The target is a C-methyltransferase domain-containing protein from a Pelagibacterales bacterium.

Target sequence: MESRNIKLTKNLQKKIYKVRENVRKNILKLKSKNSKVIGYGSPAKATTALNFFGISSEIECIVEDNKLKHGKFLPGMNIPIVSRSEIKPKPDYALVLAWNFFDEIKKNNIDLAQKFINIKDLES

Starting minibinder sequence: EEELFENREERIKLYKDLVLFFLYRKLNGGLSDEEIEDFKEDLKVIIKFFSEEEKKEAKKFIKKVLNQ

Predicted complex (target, then binder):
Amino acid sequence: MESRNIKLTKNLQKKIYKVRENVRKNILKLKSKNSKVIGYGSPAKATTALNFFGISSEIECIVEDNKLKHGKFLPGMNIPIVSRSEIKPKPDYALVLAWNFFDEIKKNNIDLAQKFINIKDLES
Amino acid sequence: EEELFENREERIKLYKDLVLFFLYRKLNGGLSDEEIEDFKEDLKVIIKFFSEEEKKEAKKFIKKVLNQ
């Protein structure tokens, strides 16, 4: 029974937590076959997404184009930030954290991973 | 009514999750004017129940997230 006292906040909670749970479920599904998953995106996009979804333990590293970020770690997450040239052997999935650049990232990095996954597609 | 958010931990958790979700969406794509207004309305409801100390904690959280 939905509480009338928090109906507005319950609708909001339902919306955002459904997205969180869908992404968590879908990431675990990808990992169920001992798959290796890397992320692609800026540290800001990665930090925000990984914190909200609570999936940082599922990601091996973050590939970032900005050379100045290489050799560092995402704040509070022990996930290294690397160049694409450091990605060997080829992981099973590259999780793209920058939705609006998904096609460009995939096209420019076709050999980086066996399959590219848009995190937006994991929300449902 | 103030009874809506009697649990301090739940109020703060919801606020932090909303901010993180909003930033996640904003950084990955534009938000429509309508979506921005919906988000503002939702935050107004939640903030009504925050004490001054809870507002300070929320501000500290946002600063920490933005400095990363």

Every structure and outcome here is a computed prediction, not a laboratory measurement.

What does L20Y do to the starting binder? It gives a predicted gain. Binder Leu20, in the first helix, rests against target Asn51 and Phe52; tyrosine keeps both and also reaches target Thr48. The broader ring probably covers this partly polar patch better. This design becomes the template, the running best on which changes are made and against which they are judged.

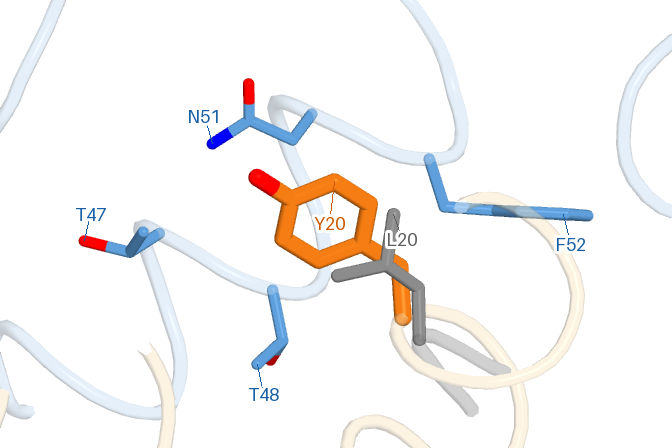
L20Y, with the old side chain in gray, the new one in orange, and target Thr47, Thr48, Asn51 and Phe52 in blue. Throughout, dashed lines are the polar contacts of just the one model drawn; a bond that most other predictions lack is treated as absent in the text.

How does Y24L compare? It underperforms in silico and is dropped. Binder Tyr24 lies against target Ala49, Phe53 and Trp99 and hydrogen-bonds to Trp99 and Glu123. Leucine keeps the nonpolar contacts but cannot form those bonds, suggesting that this site rewards a ring with a polar tip.

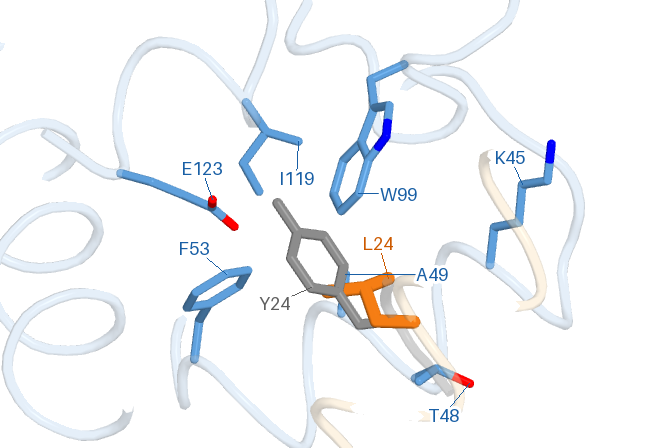
Y24L among target Ala49, Phe53, Trp99 and Glu123.

What follows from R25Y+E41D+F49K? Predicted binding is about the same, so the template stays. Binder Arg25 forms a salt bridge with target Glu123 but sits near the positive Lys120. Tyrosine trades this for a hydrogen bond to Glu123 and contact with target Trp99 and Lys120. Binder positions 41 and 49 make little or no contact, while Tyr24 and Gln68 lose some, possibly offsetting any benefit.

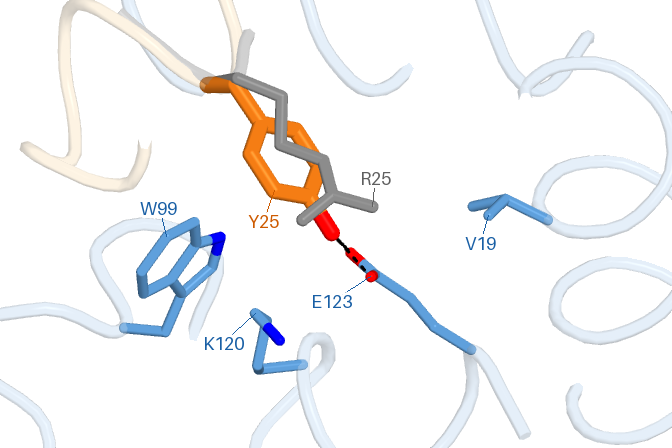
R25Y beside target Trp99, Lys120 and Glu123.

How does L18I+N28L+G30L fare? This round brings a large predicted loss and is discarded. In the template, binder Leu18 touches target Leu12 and Ile16, Gly30 grazes target Trp99, and Asn28 hydrogen-bonds to the target backbone at Leu97, Trp99 and Asn100. The variant cannot be placed reliably. Losing the amide is a plausible cause, though it is not isolated.

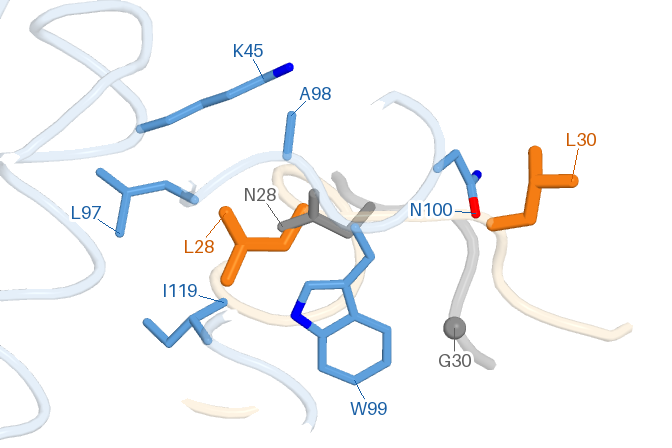
N28L+G30L near target Lys45, Leu97, Trp99 and Asn100.

What about E1S+R25Y+V45F? The design is predicted to bind more tightly and becomes the template. Binder Tyr25 again exchanges a salt bridge for a hydrogen bond to target Glu123 and contact with Trp99. In the binder's second helix, Phe45 reaches target Asn5 and Ile6, where valine met only Asn5. Binder Ser1 brushes target Ile6 more lightly than glutamate did. Since R25Y also appeared in a neutral round, the credit belongs to the combination.

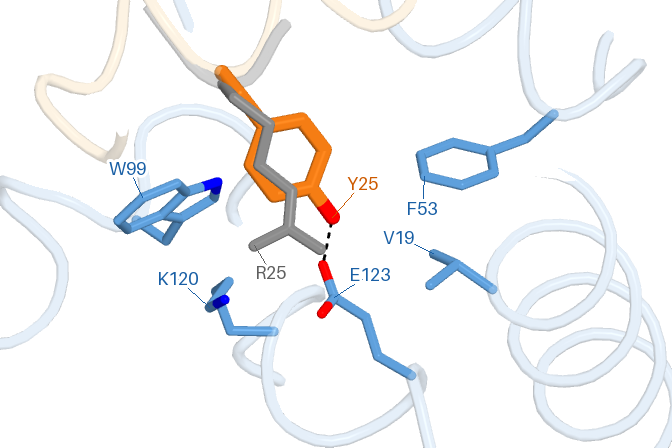
R25Y with target Phe53, Trp99, Lys120 and Glu123.

What is the effect of D17N? Predicted binding is much weaker, and aspartate stays. Binder Asp17 forms a salt bridge with target Arg20 and a hydrogen bond with target Tyr17. Asparagine loses both and only skims target Phe52. The side chains are nearly the same size, so the negative charge is probably what matters.

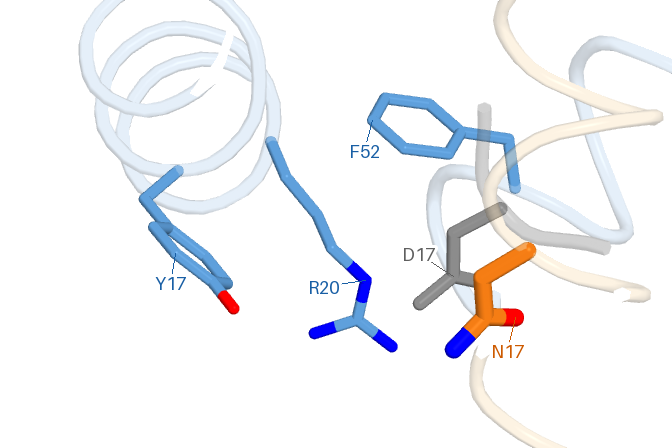
D17N facing target Tyr17, Arg20 and Phe52.

Where does L18M+Y20I+L27R lead? To a large predicted loss, so none is kept. Binder Met18 preserves the contacts with target Leu12 and Ile16, but binder Ile20 gives up target Asn51. Binder Arg27 hydrogen-bonds to target Thr48 instead of nestling against Ala44 and Lys45 as leucine did. A positive charge may be unwelcome near that lysine, although the other changes could contribute.

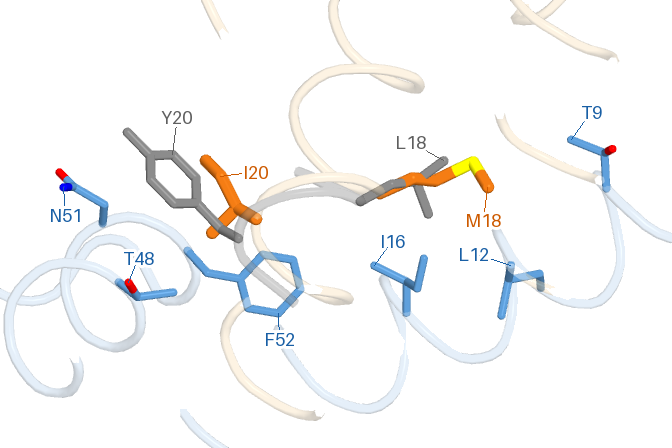
L18M+Y20I with target Leu12, Ile16, Thr48, Asn51 and Phe52.

What happens with F21P+N28Q+F39L? The variant underperforms badly in silico and is set aside. The binder shifts, and the contacts of its Phe21 with target Ile16 and Phe52, and its Phe39 with target Leu12, largely vanish. Binder Gln28 bonds to the target backbone at Lys45 instead of Leu97, Trp99 and Asn100. Proline may also distort the first helix.

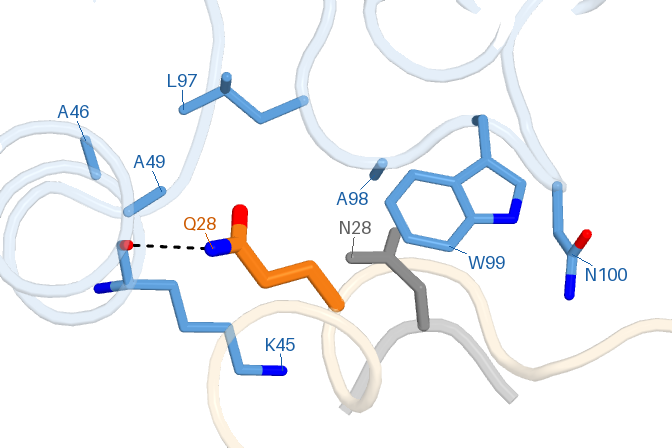
N28Q beside target Lys45, Leu97, Trp99 and Asn100.

How does the template respond to E2D+Y24H+N28F? It suffers a large predicted loss, and the changes are dropped. No dependable bound arrangement emerges. Binder Glu2 had no stable contact, so suspicion falls on replacing its Tyr24 and Asn28, which both touched target Trp99 and bonded to the Leu97 backbone.

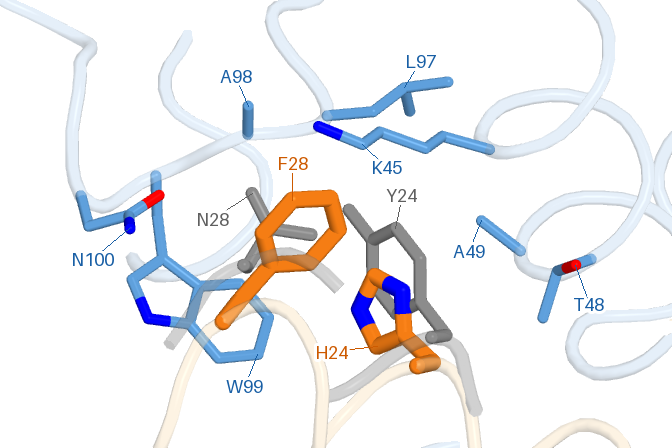
Y24H+N28F near target Lys45, Thr48, Leu97 and Trp99.

What does E41D do alone? The prediction is essentially unchanged, and the template stands. Binder position 41, in the second helix, has no lasting target contact with either acid, which probably explains why shortening it matters so little.

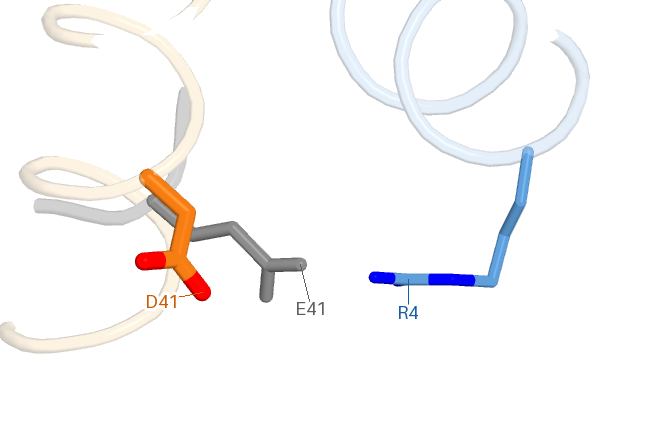
E41D with target Arg4.

And E2P+F21Y+F39T? The design draws level in silico and is not adopted. Binder Tyr21 meets target Ile16 and Phe52 just as phenylalanine did, while binder Pro2 only grazes target Ile6. Binder Thr39 loses target Leu12, but binder Glu35 gains a salt bridge to target Lys15. These and other exchanges may cancel.

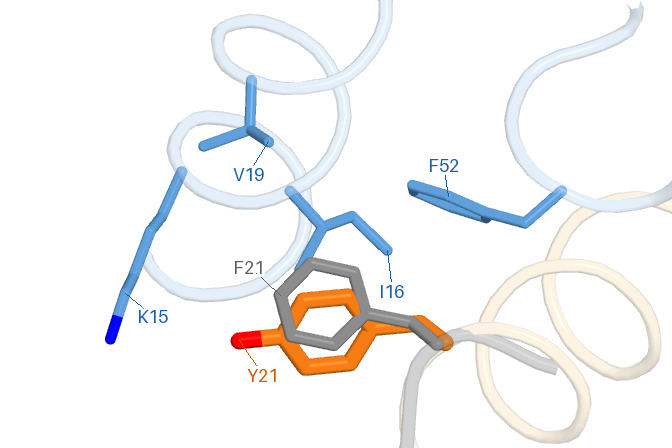
F21Y among target Lys15, Ile16, Val19 and Phe52.

What does Y20L do to this template? It is predicted to bind more weakly, so tyrosine remains. Both side chains touch target Thr48, Asn51 and Phe52, leaving no obvious local explanation. Elsewhere, binder Asn28 loses its bond to target Leu97 and binder Gln68 leaves target Thr47, hinting at a subtly different fit.

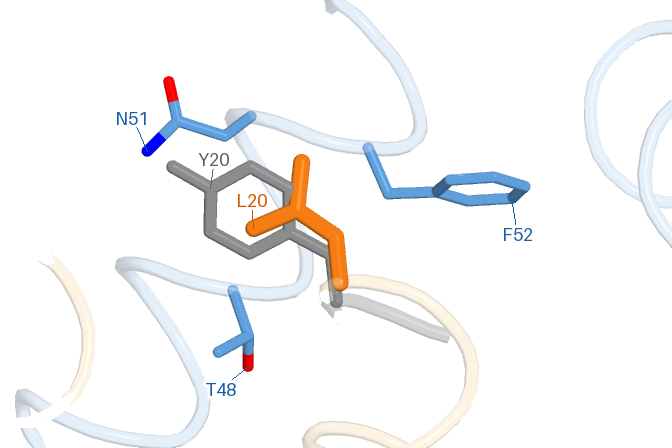
Y20L against target Thr48, Asn51 and Phe52.

How does D17V+N28I+E41Q turn out? It is a large predicted loss and goes no further. Binder Val17 still touches target Tyr17 and Phe52, and binder Ile28 still touches target Lys45 and Trp99, but the salt bridge and hydrogen bonds from these positions are gone. Binder position 41 stays out of contact. Nonpolar contact apparently cannot replace those polar bonds.

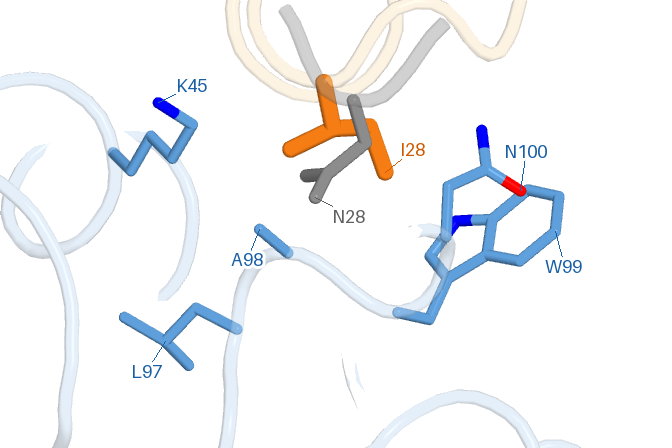
N28I next to target Lys45, Leu97, Trp99 and Asn100.

What comes of Y20L+F21E+Y24L? The design is predicted to bind far more weakly and is rejected. Its position on the target is too uncertain to read contacts from. Both leucine changes were already unfavorable alone, and binder Glu21 would put a charge where a ring lay against hydrophobic target Ile16 and Phe52, probably adding to the cost.

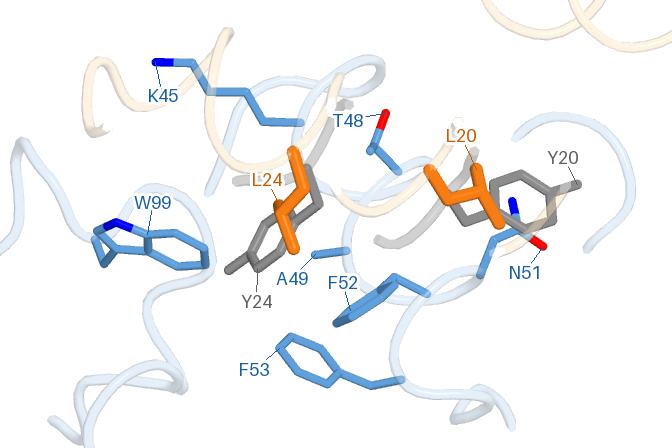
Y20L+Y24L with target Thr48, Phe52, Phe53 and Trp99.

What is the result of S1Y? It underperforms in silico, so serine stays. At the binder's tip, Ser1 brushes target Ile6 and Lys10, and tyrosine brushes only Ile6. Farther away, binder Asn28 loses its bond to target Leu97 and binder Ile46 leaves target Thr9. The faint local contacts do not explain the loss.

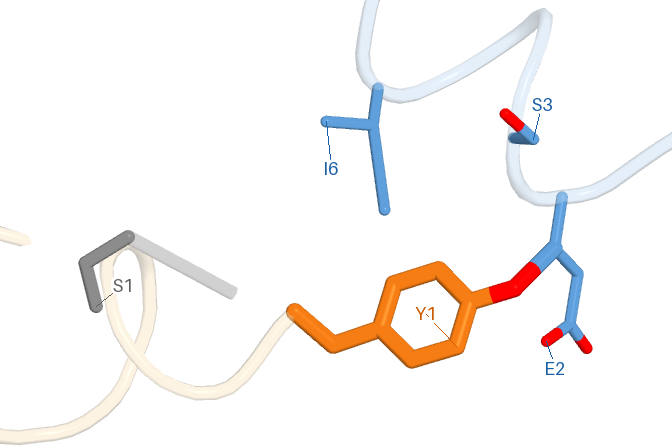
S1Y near target Glu2, Ser3 and Ile6, with the old binder laid onto the new pose.

How does D17Y+N28A+Q68E perform? Predicted binding is far weaker, and the template is retained. The variant has no trustworthy placement. It removes the binder's charged partner for target Arg20 and its backbone-binding amide, and adds a charge where its Gln68 met target Ala44, Thr47 and Pro75. The D17N result suggests that losing binder Asp17 could be enough.

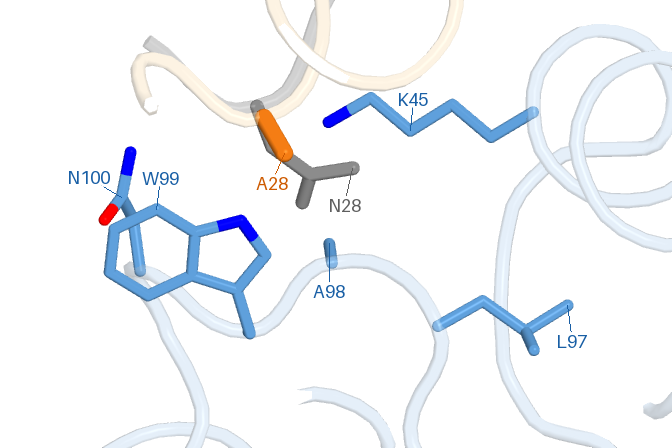
N28A near target Lys45, Leu97, Trp99 and Asn100.

What does S1D+L23R+N28Q yield? A large predicted loss, and nothing is carried forward. Binder Asp1 makes no stable contact, while Arg23 leans on target Thr48, which leucine only skimmed. Binder Gln28 retains bonds to target Leu97 and Asn100 but not Trp99. The longer amide may fit this loop less well, though its share of the loss is unknown.

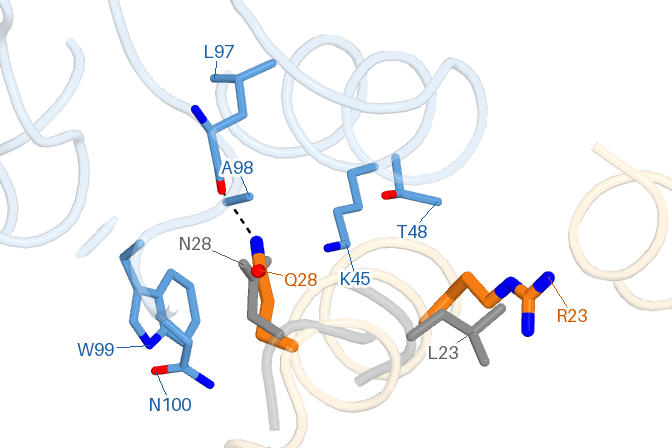
L23R+N28Q with target Lys45, Thr48, Leu97, Trp99 and Asn100.

Where does Y20L+F21Y+D42A stand? It outperforms the template in silico and replaces it. Binder Leu20 keeps target Thr48, Asn51 and Phe52; binder Tyr21 adds target Val19 to Ile16 and Phe52; and binder Ala42 touches target Thr9, where aspartate met Leu8 and Leu12. The binder's Glu35, Asp38 and Phe39 also gain target Lys15, Leu8 and Ile16, respectively. Y20L alone was a loss and F21Y belonged to a neutral round, so removing a charge beside the target's leucines is an attractive but unproven explanation.

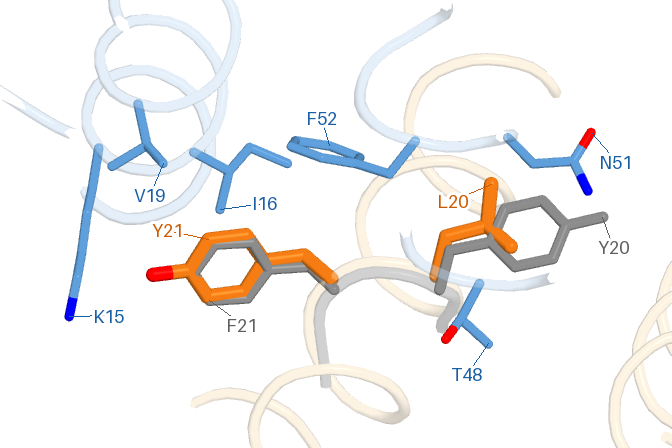
Y20L+F21Y against target Ile16, Val19, Thr48, Asn51 and Phe52.

What does L4M+F22L+F49K bring? Predicted binding hardly moves, and the template stays. Binder Met4 touches target Thr9 and Lys10 as leucine did, and binder position 22 remains out of contact. Binder Lys49 gains a salt bridge to target Glu2, so an added interaction need not improve the design overall.

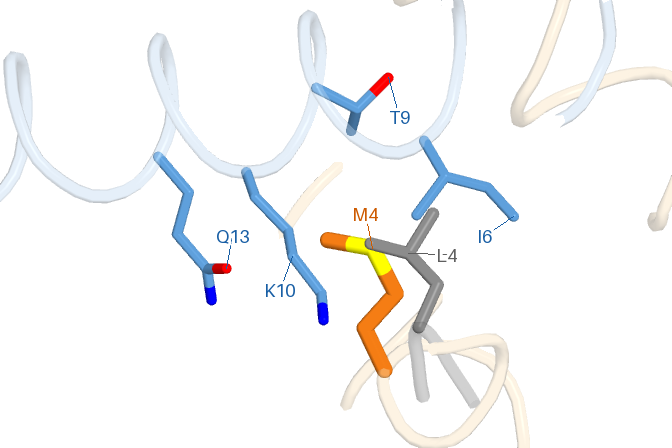
L4M beside target Ile6, Thr9, Lys10 and Gln13.

The best design overall comes from the Y20L+F21Y+D42A round. It carries E1S+F21Y+R25Y+D42A+V45F relative to the start, with leucine restored at position 20. Its interface is modelled with confidence, and it is predicted to bind far more tightly than the starting binder.

Final sequence: SEELFENREERIKLYKDLVLYFLYYKLNGGLSDEEIEDFKEALKFIIKFFSEEEKKEAKKFIKKVLNQ

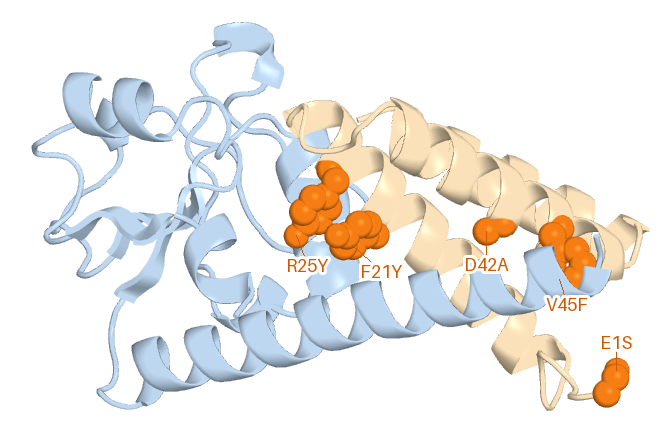
The final complex, with the target in pale blue, the binder in pale orange, and side chains that differ from the start as orange spheres.

Against this target, the predictions favor a first helix that combines precise polar bonds with a hydrophobic face. Single changes give the firmest evidence: binder position 17 wants a negative charge for target Arg20 and Tyr17, and position 24 prefers tyrosine to leucine beside target Phe53 and Trp99. Binder Asn28 appears well matched to the target backbone from Leu97 to Asn100. Every round replacing it is a large predicted loss, although it is never changed alone.

Around these anchors, the favored binders have an aromatic ring at 21 for target Ile16 and Phe52, leucines at 18 and 27, and tyrosine at 25 for target Trp99 and Glu123. Binder position 20 prefers tyrosine in direct comparisons, yet accepts leucine in the best combination. On the binder's second helix, a small uncharged residue at 42 and phenylalanine at 45 accompany predicted gains. The predictions argue against neutralizing binder Asp17 or swapping Tyr24 for leucine and, less directly, against replacing Asn28 or placing proline or new charges on the first helix's contact face.